The target is a BrxA/BrxB family bacilliredoxin from Rhodohalobacter.

Target sequence: MQFGFGVGPDTSWMREELTDLGVEELKTPEDVDRIMKEYNQGTMLMVINSVCGCAAGNARPAVGLSLEKAENKPNHMVTVFAGQDKEATARAREYFSEYPPSSPAFAFFVDGEIKAMIPRHRIEGRTKEEVAEDLLMVYNAFSGEDAE

Starting nanobody, numbered sequentially along the chain: QVQLQESGGGLVQAGGSLRLSCAASGNTDEIFSIGWYRQAPGKERELVASINTFYIPHYADSVKGRFTISRDNAKNTVYLQMNSLKPEDTAVYYCAATLNKKLIKREITEEDMDYWGQGTQVTVSS

Structure prediction before any mutation:
Amino acid sequence: MQFGFGVGPDTSWMREELTDLGVEELKTPEDVDRIMKEYNQGTMLMVINSVCGCAAGNARPAVGLSLEKAENKPNHMVTVFAGQDKEATARAREYFSEYPPSSPAFAFFVDGEIKAMIPRHRIEGRTKEEVAEDLLMVYNAFSGEDAE
Amino acid sequence: QVQLQESGGGLVQAGGSLRLSCAASGNTDEIFSIGWYRQAPGKERELVASINTFYIPHYADSVKGRFTISRDNAKNTVYLQMNSLKPEDTAVYYCAATLNKKLIKREITEEDMDYWGQGTQVTVSS
């Protein structure tokens, strides 16, 4: 069954849940490389998006909740879509290859270096409020006065 | 409910390297932070390094740049890579874990640990 006219499965709403929050989509390996070079100062949240129910029910809603409550928001927010934009996702994972592949997940960079990972097992089986609490902990750990 | 088993200790010459492992079993999904303390003869036990469920590490000043902590969730194991070892690193090294989610930024103390391993001896000869 087609999702939408002449295209594959409709993932637009899953992308829009993040882009409506100001999260920048990275659809190609070149997008990933450019962003890693451009956003190599300050903090960056990378959302590893997924079609799964725990992304829909927990991970993506938790981003919105975390931004509503955050005192220390990331300077930059980006996303790769695991299973959809496979080459971009694979390239992004090369920047944190010491961590097992996980989706949905959150990778957090400080000055261009991976500093924290919220893996699937911290998302699946949890409420969006609990996942947002994890995100807030990460944002706060790398705020200016608390980063050390 | 959580058990911690250390391995990898031993005798090494100054300047050498060792890697400690801490294997966790039981209700490991509840572990928020896991790490290493050490106790030298006649001294109080001190934090060496810890890593939390978000892979955020913390190090004692005395080991920064020489020791690296890492975590493999698939194996429920934490590793401490110890390079450029000095005689003053000689101690019993204990793996310890806590469930306390509020320890990301504040100093983790011995009293915050909920579980302890049995310890492994590291001896650095001059």

Every structure and binding outcome described here comes from computational prediction, not from measurement.

## Design 1: positions 55 and 106

The starting nanobody is the first template, the best design so far, against which mutations are judged. Mutating its tyrosine 55 to tryptophan in CDR2 and arginine 106 to lysine in CDR3 gives a design predicted to bind worse. Neither version can be placed reliably on the target, so contacts offer no explanation.

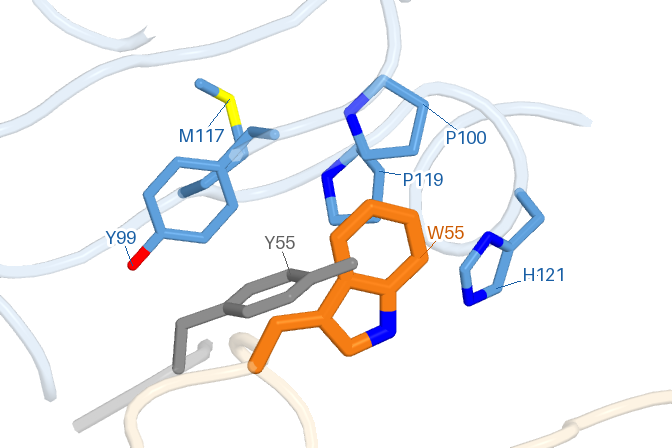
Tyrosine 55 to tryptophan near target Tyr99, Pro100, Met117 and Pro119, with the old side chain gray, the new one orange and target residues blue. Dashes in these pictures mark polar contacts in a single prediction; the text goes by what most predictions agree on, which may be fewer bonds.

## Design 2: positions 55 and 101

With tyrosine 55 changed to methionine and CDR3 lysine 101 to tryptophan, the modelled interface deteriorates. The nanobody trades a ring for a flexible chain and a charge for a ring, but its placement remains uncertain.

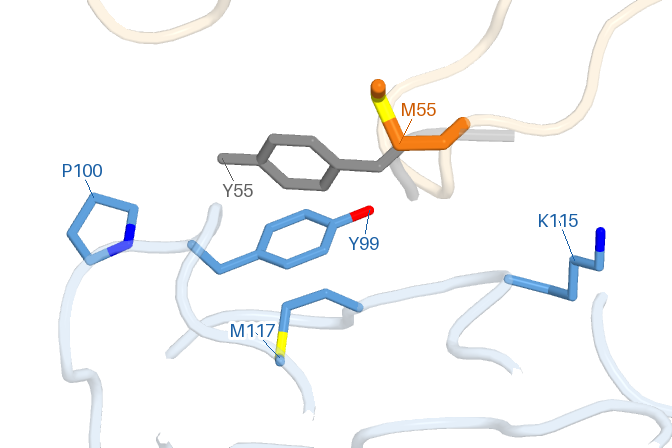
Tyrosine 55 to methionine, with target Tyr99, Pro100, Lys115 and Met117.

## Design 3: positions 54, 55, 56 and 101

This design mutates phenylalanine 54 to leucine, tyrosine 55 to asparagine, isoleucine 56 to valine and lysine 101 to histidine. It is predicted to bind worse. The CDR2 side chains all shrink, but without a trustworthy complex no cause can be assigned. The starting sequence remains the template.

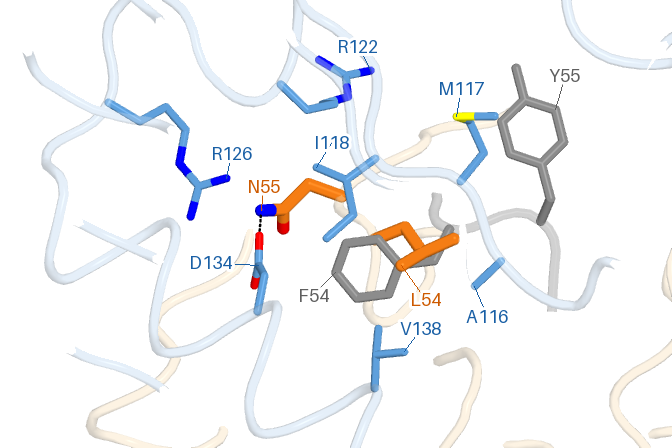
Phenylalanine 54 to leucine and tyrosine 55 to asparagine, with target Met117, Ile118, Arg122, Asp134 and Val138.

## Design 4: positions 53 and 105

Threonine 53 to valine in CDR2 is combined with lysine 105 to arginine in CDR3. The modelled interface improves greatly, and this design becomes the template.

The nanobody now has a defined position. Its Val53 rests against target Arg122, while its Arg105 hydrogen-bonds to the backbone of target Ala141 and lies against Ala141 and Phe142. Valine replaces a hydroxyl with a methyl group, which may suit the hydrocarbon stretch of Arg122. Arginine's broad, flat tip can donate hydrogen bonds while covering nonpolar surface. Either mutation, or both, could account for the gain.

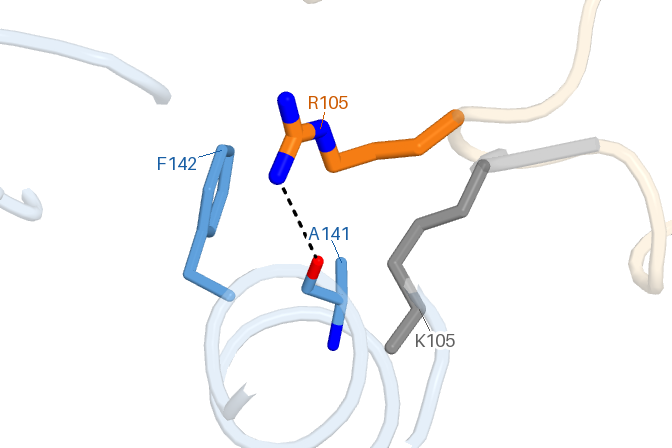
Lysine 105 to arginine beside target Ala141 and Phe142, with the old binder laid onto the new pose.

## Design 5: position 55

When tyrosine 55 to tryptophan is made alone, the nanobody is predicted to bind worse. Tyr55 touches target Tyr99, Met117 and Pro119, and Trp55 keeps these while also reaching Pro100. The contacts do not explain the decline, and the template keeps tyrosine.

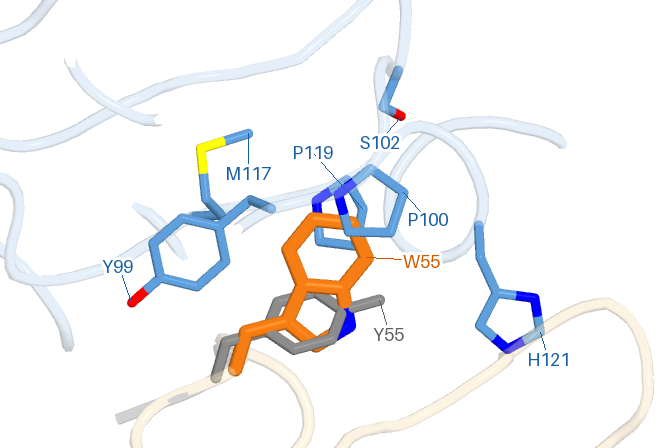
Tyrosine 55 to tryptophan, with target Tyr99, Pro100, Met117 and Pro119.

## Design 6: position 57

Mutating proline 57 to methionine in CDR2 improves the modelled interface, giving a new template. Neither residue makes a consistent target contact here. Elsewhere, the nanobody's CDR1 residue Phe32 gains contact with target Met137, and its Tyr55 leaves target Met117 and now lies against Tyr99, Pro100 and Pro119. Proline restricts backbone geometry, so its removal may let the loop settle differently.

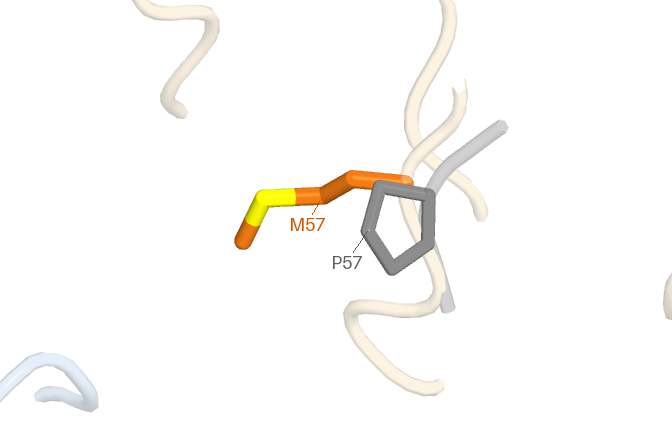
Proline 57 to methionine, with no target residue close enough to be drawn.

## Design 7: position 55

Tyrosine 55 to aspartate yields a design predicted to bind far worse. Asp55 still touches target Tyr99 but loses Pro100 and Pro119. A short, charged side chain is probably a poor partner for this patch of rings. The effect also spreads: the nanobody's Phe32 loses target Met137, and its framework residue Asn73 no longer rests against target His121.

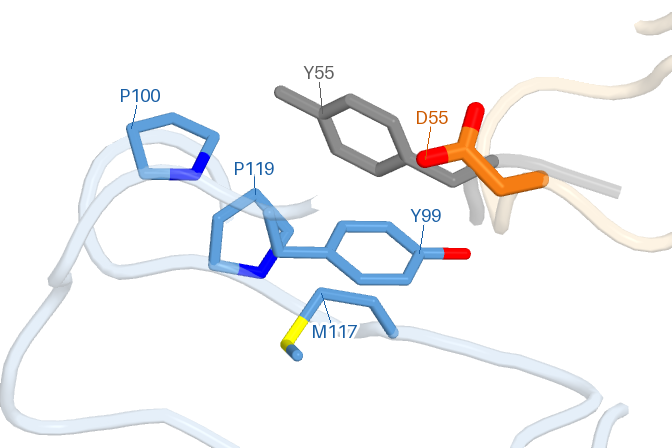
Tyrosine 55 to aspartate, with target Tyr99, Pro100, Met117 and Pro119.

## Design 8: positions 55 and 106

Tyrosine 55 to tryptophan and arginine 106 to lysine are now made on the template containing Met57. The modelled interface is essentially unchanged, and the template stays. Trp55 covers target Tyr99 and Pro100 but gives up Pro119, while neither residue at 106 holds a contact. This same pair was unfavorable in design 1, so its effect appears to depend on the surrounding sequence.

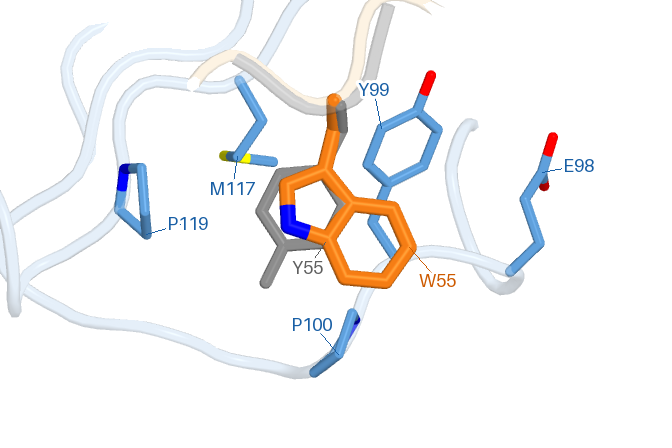
Tyrosine 55 to tryptophan, with target Glu98, Tyr99, Pro100 and Pro119.

## Design 9: positions 54, 55, 101 and 104

The mutations are phenylalanine 54 to threonine, tyrosine 55 to phenylalanine, lysine 101 to arginine and isoleucine 104 to valine. The modelled interface deteriorates sharply, and the nanobody can no longer be placed with confidence.

In the template, Phe54 forms a backbone-to-backbone hydrogen bond with target Met117 and nestles among Ile118, Arg122, Asp134, Met137 and Val138. In CDR3, Ile104 touches target Met137 and Ala141, and Lys101 touches Met137 while sitting near the like charge of Arg122. Replacing the well-surrounded Phe54 ring with small, polar threonine is a plausible cause, though the other mutations may contribute.

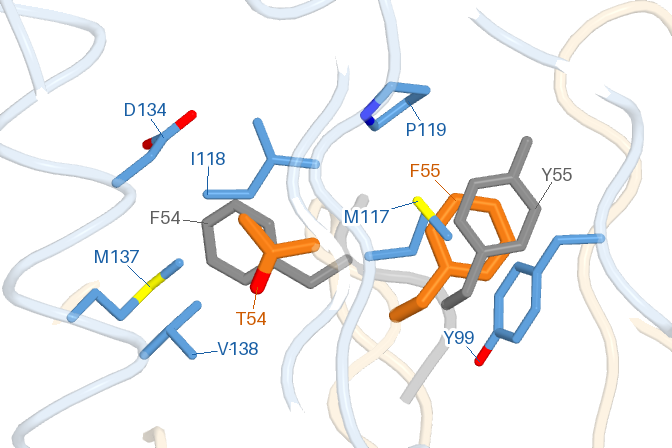
Phenylalanine 54 to threonine and tyrosine 55 to phenylalanine, with target Tyr99, Met117, Ile118, Met137 and Val138.

## Design 10: positions 53 and 54

Valine 53 to tyrosine, paired with phenylalanine 54 to valine, is predicted to bind much worse. Tyr53 keeps target Arg122, reaches Met137 and hydrogen-bonds to Asp134. Val54 retains the backbone bond to target Met117 but loses Arg122 and Met137, and the nanobody's Tyr55 slips off target Pro100. A ring at 53 apparently cannot stand in for one at 54, although it may also be harmful in itself.

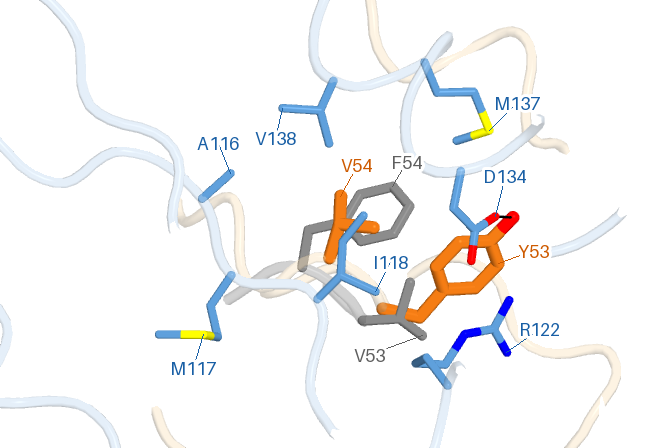
Phenylalanine 54 to valine and valine 53 to tyrosine, with target Met117, Arg122, Asp134 and Met137.

## Design 11: positions 54, 56, 104 and 105

Here phenylalanine 54 goes to leucine, isoleucine 56 to serine, isoleucine 104 to phenylalanine and arginine 105 to lysine. The modelled interface deteriorates markedly.

Leu54 keeps the backbone bond but loses target Ile118 and Val138. Ser56 exchanges isoleucine's nonpolar contacts with target Ala116 and Phe142 for a hydrogen bond to the Lys115 backbone. Phe104 leaves target Met137, stays against Ala141 and reaches Val138 and Phe142. Lys105 still bonds to target Ala141 but no longer touches Phe142. The new contacts seem not to repay the lost nonpolar fit, though no single mutation can be blamed.

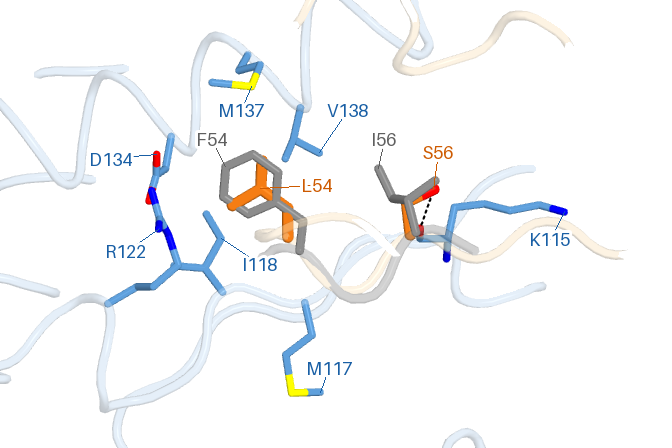
Phenylalanine 54 to leucine and isoleucine 56 to serine, with target Lys115, Met117, Ile118 and Val138.

## Design 12: positions 34, 55, 107 and 108

Isoleucine 34 to valine in CDR1 and tyrosine 55 to tryptophan are joined by glutamate 107 to phenylalanine and isoleucine 108 to leucine in CDR3. This design is predicted to bind better, and all four mutations enter the template.

Trp55 lies against target Tyr99 and Pro100 without Pro119, as in design 8, where no gain appeared. The other mutated positions make no lasting target contact before or after. They might influence the shape of the loops, but the contacts leave the improvement unexplained.

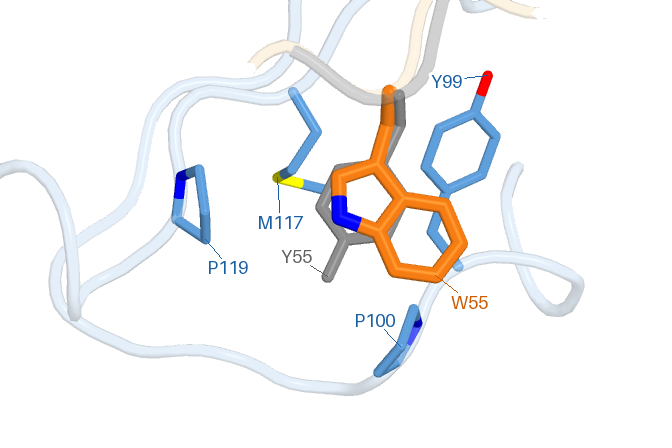
Tyrosine 55 to tryptophan, with target Tyr99, Pro100, Met117 and Pro119.

## Design 13: positions 55 and 106

After mutation of tryptophan 55 to valine and arginine 106 to tryptophan, the nanobody is predicted to bind far worse. Val55 keeps target Tyr99 but loses Pro100. Arg106 only grazes target Glu148, and Trp106 finds no stable partner. The result echoes Asp55 and suggests that a short side chain cannot span this patch, though the mutation at 106 may share responsibility.

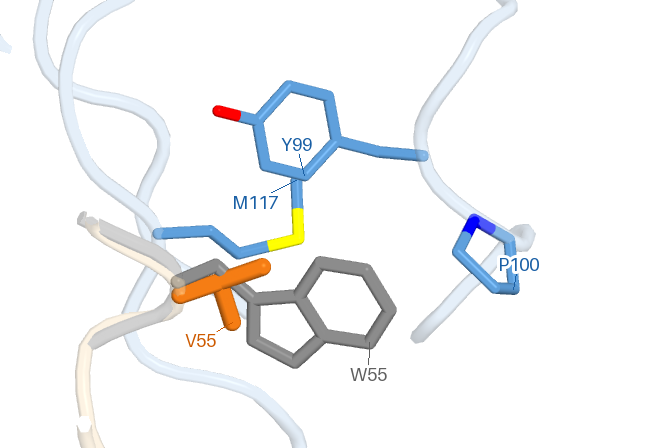
Tryptophan 55 to valine, with target Tyr99, Pro100 and Met117.

## Design 14: positions 58 and 102

Histidine 58 to asparagine in CDR2 and lysine 102 to asparagine in CDR3 leave the modelled interface about the same. Neither position engages the target consistently with either side chain, which may explain the tolerance. The template is retained.

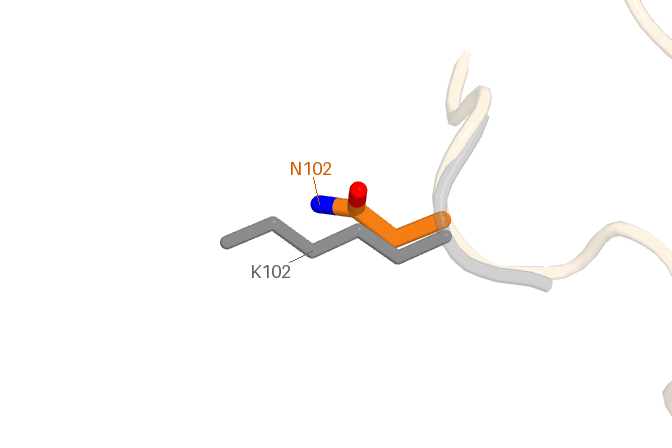
Lysine 102 to asparagine, with no target residue near enough to be shown.

## Design 15: positions 53 and 105

With valine 53 changed to aspartate and arginine 105 to lysine, the modelled interface deteriorates greatly. Asp53 forms a salt bridge with target Arg122, but Lys105 leaves target Ala141 and Phe142 to touch Asp146 and hydrogen-bond to its backbone. The nanobody's Phe32 loses target Met137, and its Lys101 comes close to the positive charges of target Arg122 and Arg126. The salt bridge probably cannot offset these shifts together with the cost of stripping water from aspartate.

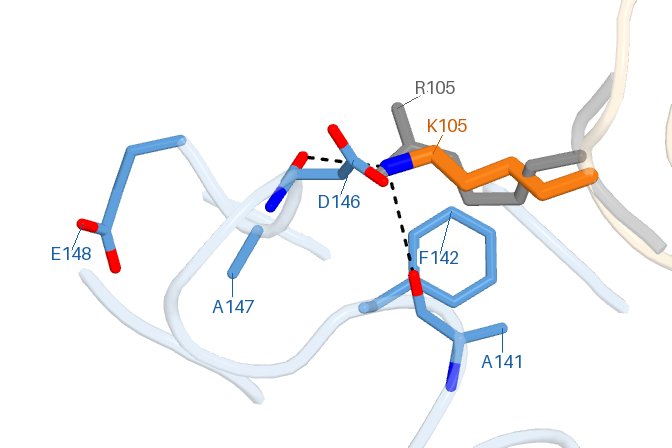
Arginine 105 to lysine, with target Ala141, Phe142, Asp146 and Glu148.

## Design 16: position 32

Phenylalanine 32 to glutamine, made alone, is predicted to bind much worse. Phe32 rests against target Met137, whereas Gln32 merely brushes Arg122. The nanobody's Lys101 also loses target Met137, and its Ile104 loses Ala141. Aromatic rings pair well with methionine, and this one may also help hold CDR3 against the target helix.

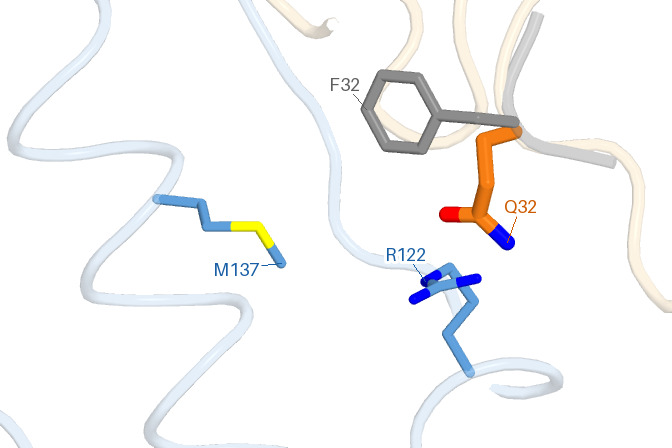
Phenylalanine 32 to glutamine, with target Arg122 and Met137.

## What the predictions favor

The best design overall is design 12, which carries Val34, Val53, Trp55, Met57, Arg105, Phe107 and Leu108 as its mutations. It is predicted to bind far better than the starting nanobody, with moderate confidence in the modelled interface.

Final sequence: QVQLQESGGGLVQAGGSLRLSCAASGNTDEIFSVGWYRQAPGKERELVASINVFWIMHYADSVKGRFTISRDNAKNTVYLQMNSLKPEDTAVYYCAATLNKKLIRRFLTEEDMDYWGQGTQVTVSS

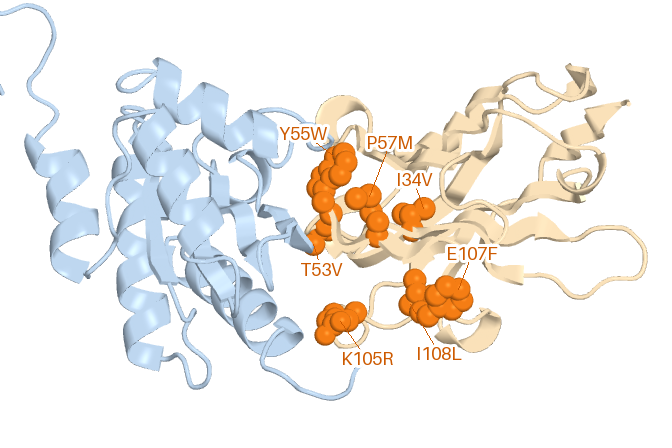
The whole final complex, with the target pale blue, the binder pale orange and side chains that differ from the start as orange spheres.

The predictions favor a largely nonpolar grip on the target's strand around Met117 and its helix around Met137. At the center, the nanobody's Phe54 bonds to the strand backbone and sets its ring between strand and helix. Every design replacing it fares worse, although each carries other mutations too. Beside it, small nonpolar Val53 meets target Arg122, and Ile56 covers target Ala116 and Phe142. Position 55 favors tyrosine or tryptophan, depending on context, over target Tyr99 and Pro100. In the final model, the nanobody's Met57 also reaches Tyr99, and its Asn73 hydrogen-bonds to target His121.

Along the helix, the models favor an aromatic ring at nanobody position 32 against target Met137, supported by Lys101 and Ile104. They also favor arginine over lysine at 105, bonding to the target's Ala141 backbone and covering Phe142, though that mutation is never made alone.

The predictions argue against short or strongly polar replacements at nanobody positions 32, 54 and 55, and against proline at 57. They also caution against crowding positive charge near target Arg122, and against trading nonpolar fit for an extra hydrogen bond or salt bridge.